# Shaping a nanobody against a YwqK family antitoxin

We begin at a tyrosine on a strand of our target, a bacterial YwqK family antitoxin. Its ring offers a surface to pack against, and its hydroxyl offers a hydrogen bond.

The target sequence: MEINKVYGTLDGSWTKWYADGKKEEEGKYKGGIKVGTWSRFSMAGTIVEEWNYDTKGRNLYEITYYDNGTVKEYRVFFSKTIQEYNVDGSIKGDKIPFN

The starting nanobody: QVQLVESGGGLVQAGGSLRLSCAASGSTLSTKDVGWYRQAPGKQRELVAAIFPFDVPAYADSVKGRFTLSRDNAKNTVYLQMNSLKPEDTAVYYCNVLDRGDYWGQGTQVTVSS

Computed backbone of the complex, before any changes:
Amino acid sequence: MEINKVYGTLDGSWTKWYADGKKEEEGKYKGGIKVGTWSRFSMAGTIVEEWNYDTKGRNLYEITYYDNGTVKEYRVFFSKTIQEYNVDGSIKGDKIPFN
Amino acid sequence: QVQLVESGGGLVQAGGSLRLSCAASGSTLSTKDVGWYRQAPGKQRELVAAIFPFDVPAYADSVKGRFTLSRDNAKNTVYLQMNSLKPEDTAVYYCNVLDRGDYWGQGTQVTVSS
């Protein structure tokens, strides 16, 4: 019995939509691998999360946002640090290393 | 399509400095995530420095404290200032915009003699 499936290779822009037609998530594929900047949005159309992949598909950073659009948490995988922010945009404490 | 041209490489003694340039045409870099990569002979290309949203720079441990990214939007150019160069920094250096994928320029050779 053959279990192979016919797959389309994802290449180019990719978008996921809420039922009301607003964007939920968007980004780009190259050769089936996520690349570049990816974004996720609330149902109100505000950015919730942003992340990035390098040319080898490695995750470089993730940013989460407060409802007002300011940065809440900035996680940089490349340098292995996390910076938290207050809702007014000011730095909330020291950078935190992670593993 | 954005076109990127690397320049500023050369031969320098250990401890010296070089400034690399990544000049763009065909689109602006001001809203783009830009990374500097290097490839030494027989090794894979590696990311050494990048500038991320809100102009947040990040550096590989091997270059942290010695390399500094900057952006000049008027010239549509990103710079990599390389100080305290070591022979281990010898490589061809490339810049890229992260959403461009597999498009690479010729790069610029950096050679650090001991």

That tyrosine is Y61, numbering sequentially along each chain. The binder's CDR1 hydrogen-bonds to it through D33, while CDR2 covers it and the target's nearby I63, Y65, V71, Y74 and V76. All structures and binding effects here are computed, and none has been tested experimentally.

Every substitution is in the binder, and each round is compared with the working design, our best sequence so far.

## Round 1: P53A+L98P+D99N

P53A+L98P+D99N is predicted to diminish binding sharply. Beforehand, P53 in CDR2 rests on the target's Y61 and I63, and D99 in CDR3 lies against its G36. Alanine loosens one backbone and proline constrains another, but without a reliable pose we cannot assign blame.

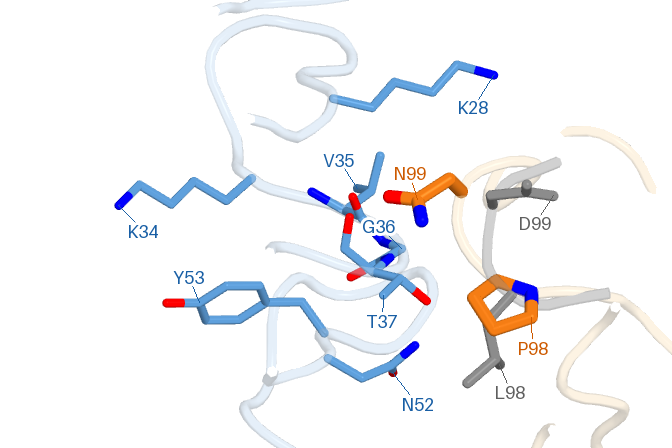
D99N and L98P, overlaid on the earlier pose near target G36, N52 and Y53, with old side chains gray, new ones orange and target residues blue. The close-ups each come from a single predicted structure, whose polar contacts are dashed; the text follows the consensus of the predictions, so the two can differ.

## Round 2: Y59L+L98W

With Y59L+L98W, predicted binding is much weaker. Y59 in CDR2 only grazes the target's F78 and S79, and L98 in CDR3 grazes its N52, Y53 and L60. Tryptophan may be too bulky there, though the variant's placement is too uncertain to tell.

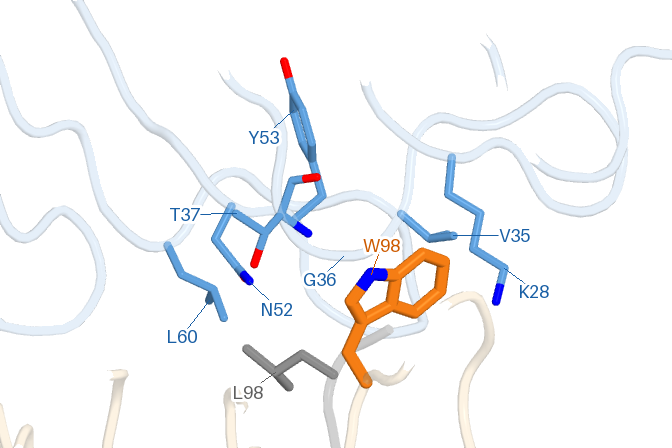
L98W, overlaid on the earlier pose near target N52, Y53 and L60.

## Round 3: G101Y

For G101Y, the predicted effect is negative. This CDR3 glycine just brushes the target's T55. A large ring may fit poorly beside that polar loop, but no dependable pose emerges.

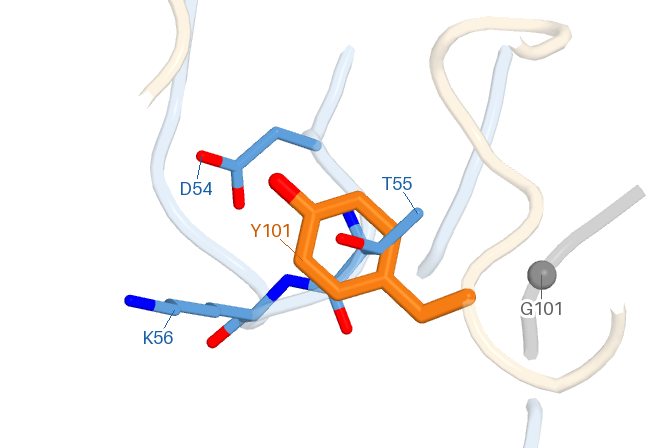
G101Y, overlaid on the earlier pose near target D54, T55 and K56.

## Round 4: L98V+G101T

L98V+G101T is predicted to diminish binding greatly. Both CDR3 positions start with marginal contacts, and both receive side chains that branch near the backbone. That could restrict the loop, though the uncertain model cannot show it.

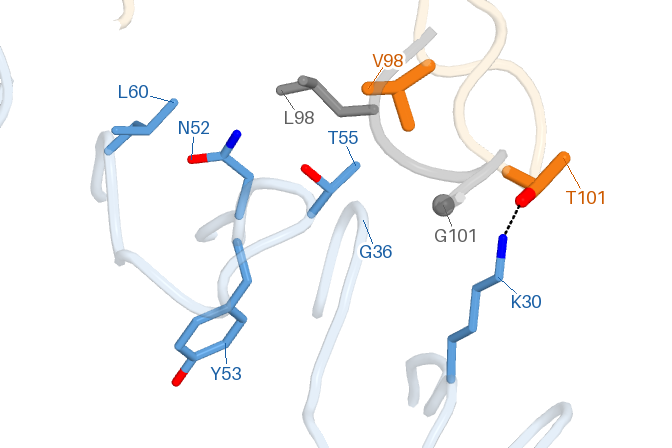
L98V and G101T, with target Y53, T55 and L60.

## Round 5: P53A+F54Y+D99E

Predicted binding is far weaker with P53A+F54Y+D99E. The original F54 in CDR2 nestles against the target's I63, Y65 and V71. An added hydroxyl might be unwelcome on that greasy patch, but the other changes and an unresolved pose leave this open.

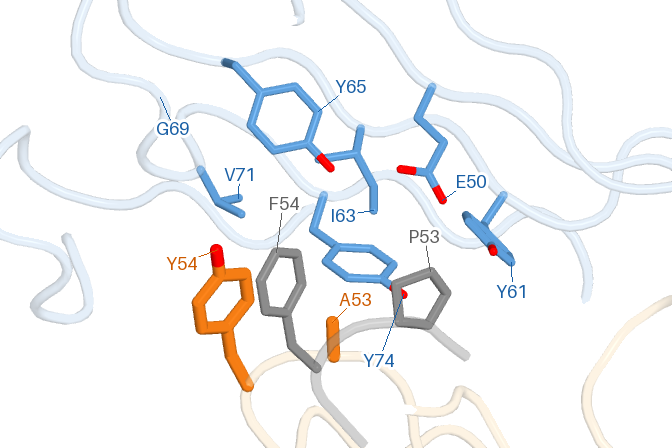
F54Y and P53A, with target I63, Y65 and V71.

## Round 6: K32Y+P53A+D99E

The predicted effect of K32Y+P53A+D99E is negative. K32 in CDR1 has no lasting contact to lose, whereas P53 and D99 both touch the target. Again we have no trustworthy pose, and the starting sequence remains our working design.

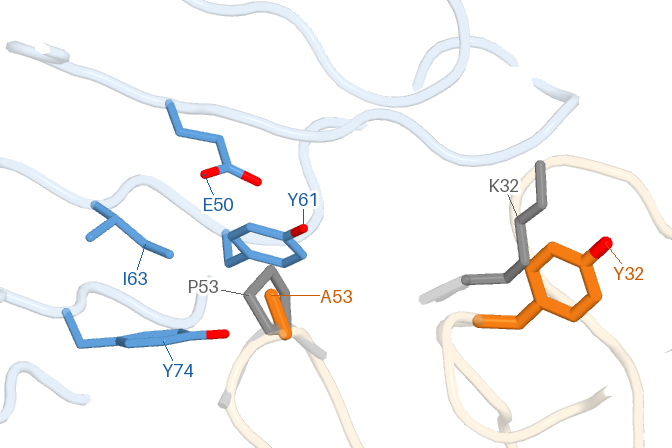
P53A and K32Y, with target Y61, I63 and Y74.

## Round 7: F52L

F52L is predicted to boost binding. In CDR2, phenylalanine lies against the target's L60, Y61 and V76; leucine keeps Y61 and V76 but trades L60 for Y74. The smaller, flexible side chain may settle better between the tyrosines, even though the binder's D33 loses its hydrogen bond to Y61. We carry F52L forward.

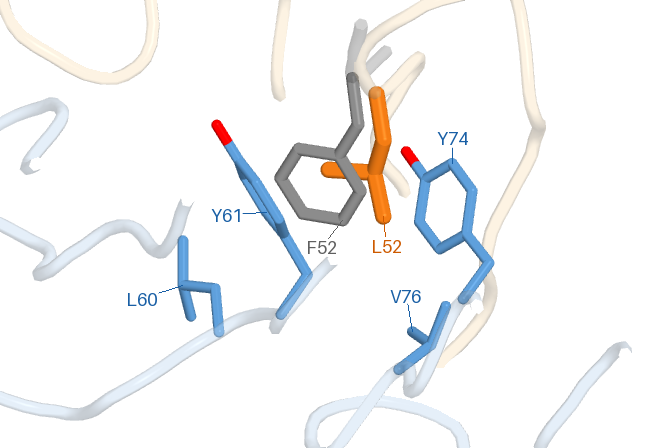
F52L, with target L60, Y61, Y74 and V76.

## Round 8: P53A+F54N+G101P

P53A+F54N+G101P makes predicted binding much weaker. Asparagine replaces the ring covering the target's I63, Y65 and V71 with a small polar group, and both loops change their proline pattern. Lost hydrophobic packing is a plausible cause, but the variant cannot be placed reliably.

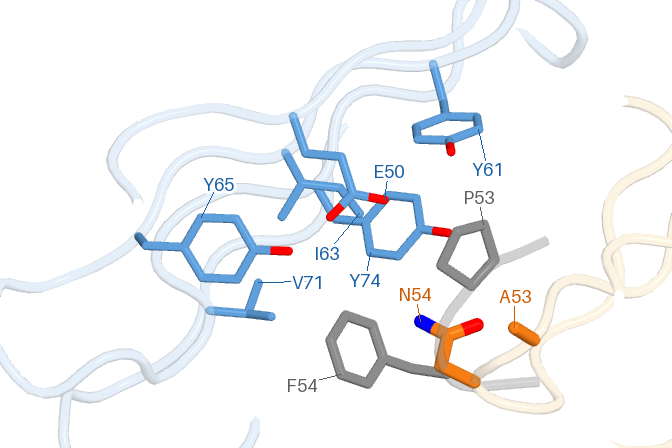
F54N and P53A, overlaid on the earlier pose near target I63, Y65 and V71.

## Round 9: P53K+D99S

With P53K+D99S, predicted binding is stronger. Like proline, lysine touches the target's I63 and keeps a backbone hydrogen bond to Y74, but it also reaches E50, packing against it and forming a salt bridge. S99 merely skims the target's G36 and T55, and the binder's D33 regains its bond to Y61.

The charge pair is the tempting explanation, although the substitutions arrive together. Both join the working design.

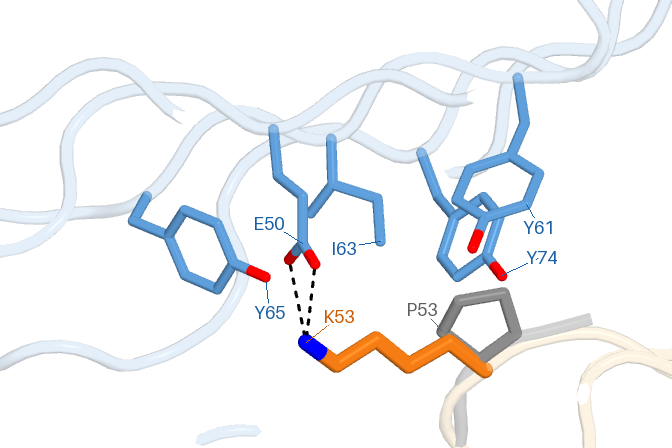
P53K, with target E50, I63 and Y74.

## Round 10: L52F+K53A+F54R

L52F+K53A+F54R has a strongly negative predicted effect. F52 touches the same residues as leucine, but A53 loses all stable contact. R54 takes over the salt bridge to the target's E50 and hydrogen-bonds to Y65, while giving up I63. Apparently, supplying the charge from next door does not make up for what is lost.

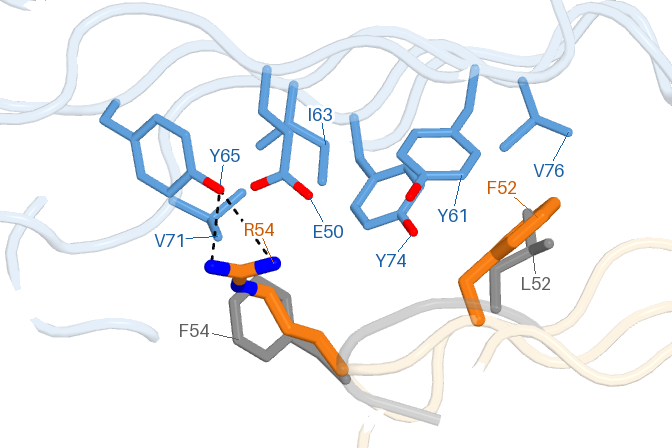
F54R and L52F, with target E50, Y61, Y65 and V76.

## Round 11: R100K

R100K leaves predicted binding essentially unchanged. Either side chain at this CDR3 position is positive and only brushes the target's T55, so the swap changes little. We keep arginine.

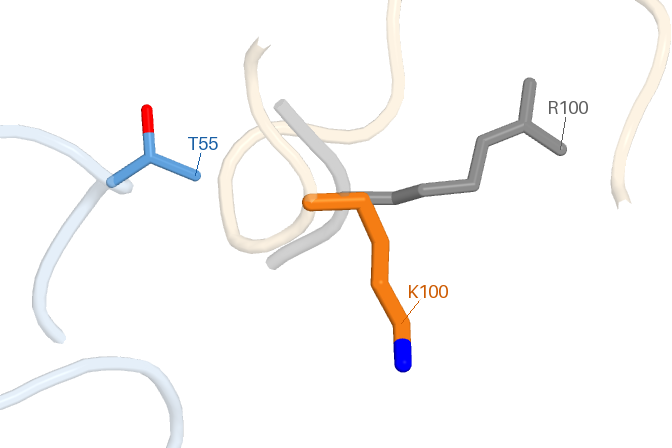
R100K, with target T55.

## Round 12: D33P+L52Q+S99G

D33P+L52Q+S99G is predicted to diminish binding substantially. Proline cannot make aspartate's hydrogen bond to the target's Y61, and glutamine brings polarity where leucine meets Y61, Y74 and V76. Either could be costly, as could a more flexible CDR3, but no credible pose helps us decide.

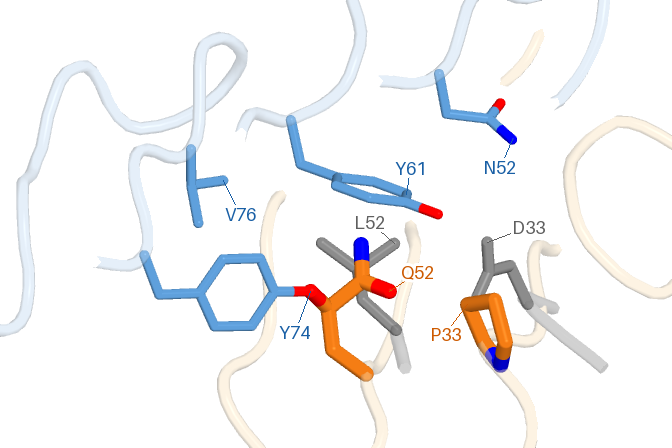
L52Q and D33P, with target Y61, Y74 and V76.

## Round 13: K53N

With K53N alone, predicted binding is far weaker. Asparagine still hydrogen-bonds to the target's E50 and keeps the backbone bond to Y74. What disappears is the salt bridge, the packing on E50 and I63, and the contact between binder A50 and target F78. Lysine's charge and reach therefore seem to offer more than a short, neutral partner for E50 can.

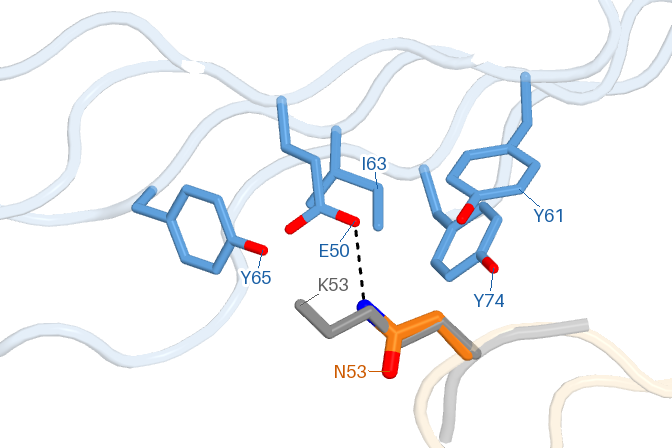
K53N, with target E50, I63 and Y74.

## Round 14: P57I+R100D+G101D

P57I+R100D+G101D is predicted to boost binding greatly. In CDR2, P57 only grazes the target's K95, whereas I57 forms a backbone hydrogen bond with it, perhaps because removing proline frees the backbone.

In CDR3, D100 stays peripheral, but D101 goes well beyond glycine's faint contact. It hydrogen-bonds to the side chain and backbone of the target's T55 and forms a salt bridge with R58. The binder's D102 also engages T55. These gains appear to outweigh D101's closeness to the target's negative D54 and the loss of K53's packing on I63. We cannot apportion the credit, and all three substitutions go forward.

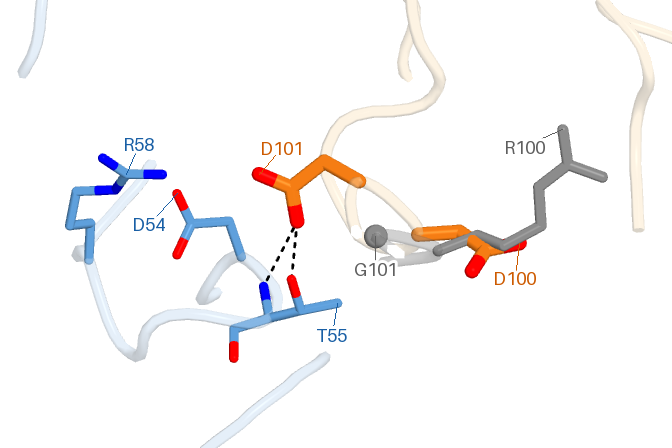
G101D and R100D, with target D54, T55 and R58.

## Round 15: D33T

The predicted effect of D33T is negative. Aspartate both packs against the target's Y61 and hydrogen-bonds to it, while threonine hardly reaches it. A salt bridge in the working design, from binder D102 to target K30, also disappears, so the cost may extend beyond CDR1.

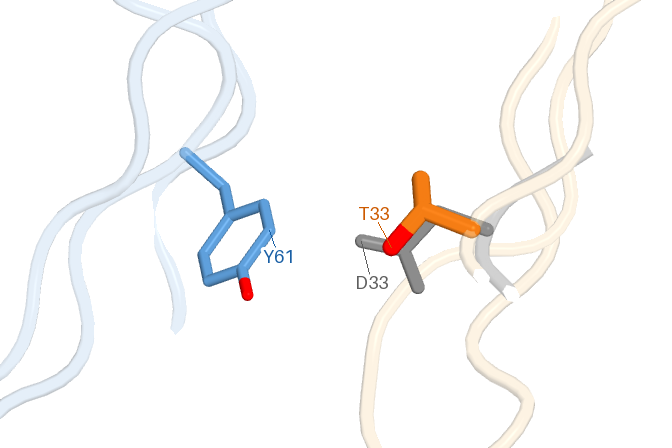
D33T, with target Y61.

## Round 16: D33S

D33S also gives weaker predicted binding. Serine makes no lasting target contact, and binder A58 slips off target V76. A short hydroxyl side chain seems a poor stand-in for the carboxylate here, although round 7 shows that a design can improve while losing the Y61 bond.

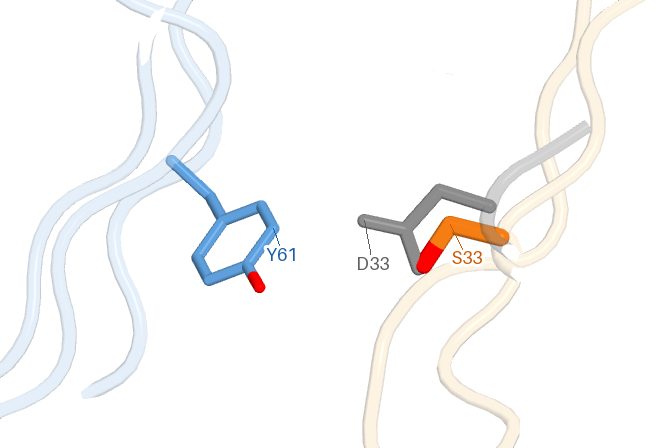
D33S, with target Y61.

## Round 17: K53R+A58L

K53R+A58L is predicted to diminish binding markedly. Arginine preserves the salt bridge to the target's E50 and adds packing on I63. In the same loop, L58 keeps alanine's contact with target F78 but loses V76. The binder also gains contacts with target N52 and Y74, while its A50, L52 and D102 each give one up. The extra bulk may shift the interface, but we cannot say which substitution is responsible.

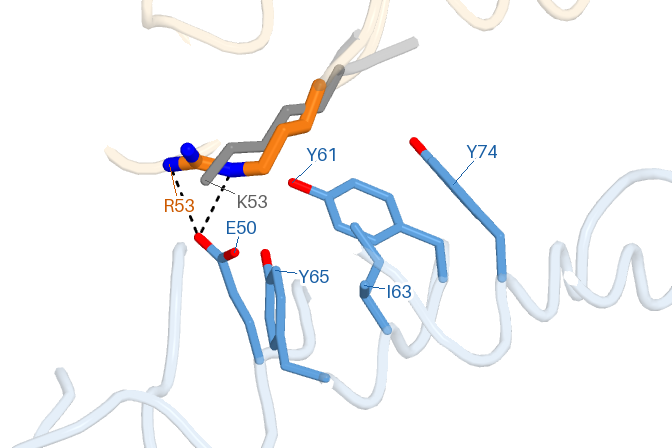
K53R, with target E50, Y61 and I63.

## Round 18: K53A+L98P+D101P

For K53A+L98P+D101P, predicted binding is much weaker. A53 keeps the target's Y61 and Y74 but loses E50. P98 leaves the target's L60, and P101 gives up the bonds to T55 and R58. New contacts, from binder K64 to target S79 and binder D100 to target K28, apparently cannot compensate.

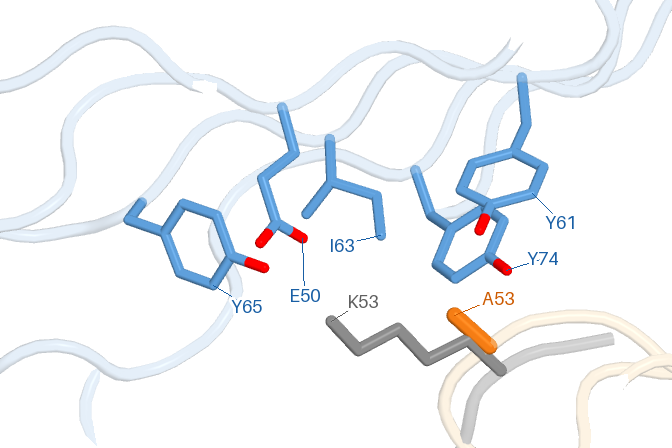
K53A, with target E50, Y61 and Y74.

## What this target wants from a binder

The best design comes from round 14 and carries F52L+P53K+P57I+D99S+R100D+G101D. Its modeled interface is well defined, and its predicted binding is far stronger than at the start.

The final sequence: QVQLVESGGGLVQAGGSLRLSCAASGSTLSTKDVGWYRQAPGKQRELVAAILKFDVIAYADSVKGRFTLSRDNAKNTVYLQMNSLKPEDTAVYYCNVLSDDDYWGQGTQVTVSS

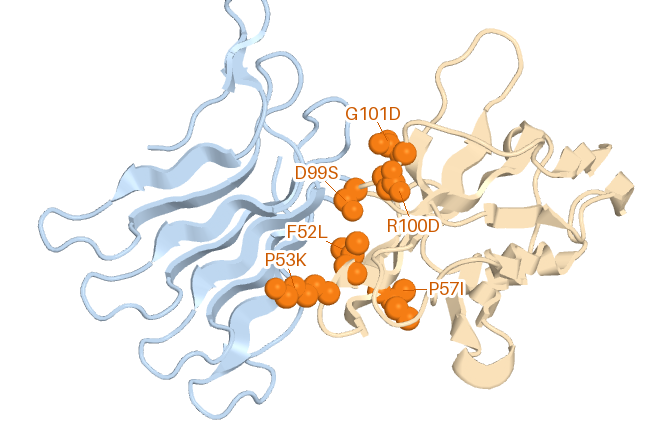
The final complex, with the target pale blue, the binder pale orange and side chains that differ from the start as orange spheres.

The predictions favor a hydrophobic CDR2 across the target's strands. Leucine at binder position 52 meets Y61, Y74 and V76, and phenylalanine at 54 covers I63, Y65 and V71. The binder's L47, A50 and A58 rest against target F78, and its L98 against target L60.

Around that core, they favor well-placed polar partners: aspartate at binder position 33 for target Y61, lysine at 53 for E50, and a backbone at 57 that can bond to K95. In CDR3, aspartates at 101 and 102 engage the target's T55, R58 and K30.

The clearest things to avoid, each tested alone, are asparagine at binder position 53, serine or threonine at 33 and, with a less certain pose, tyrosine at 101. Alanine at 53, polar residues at 52 or 54, leucine at 58 and replacements for L98 also accompany weaker predicted binding, but only in combinations, so treat those as cautions.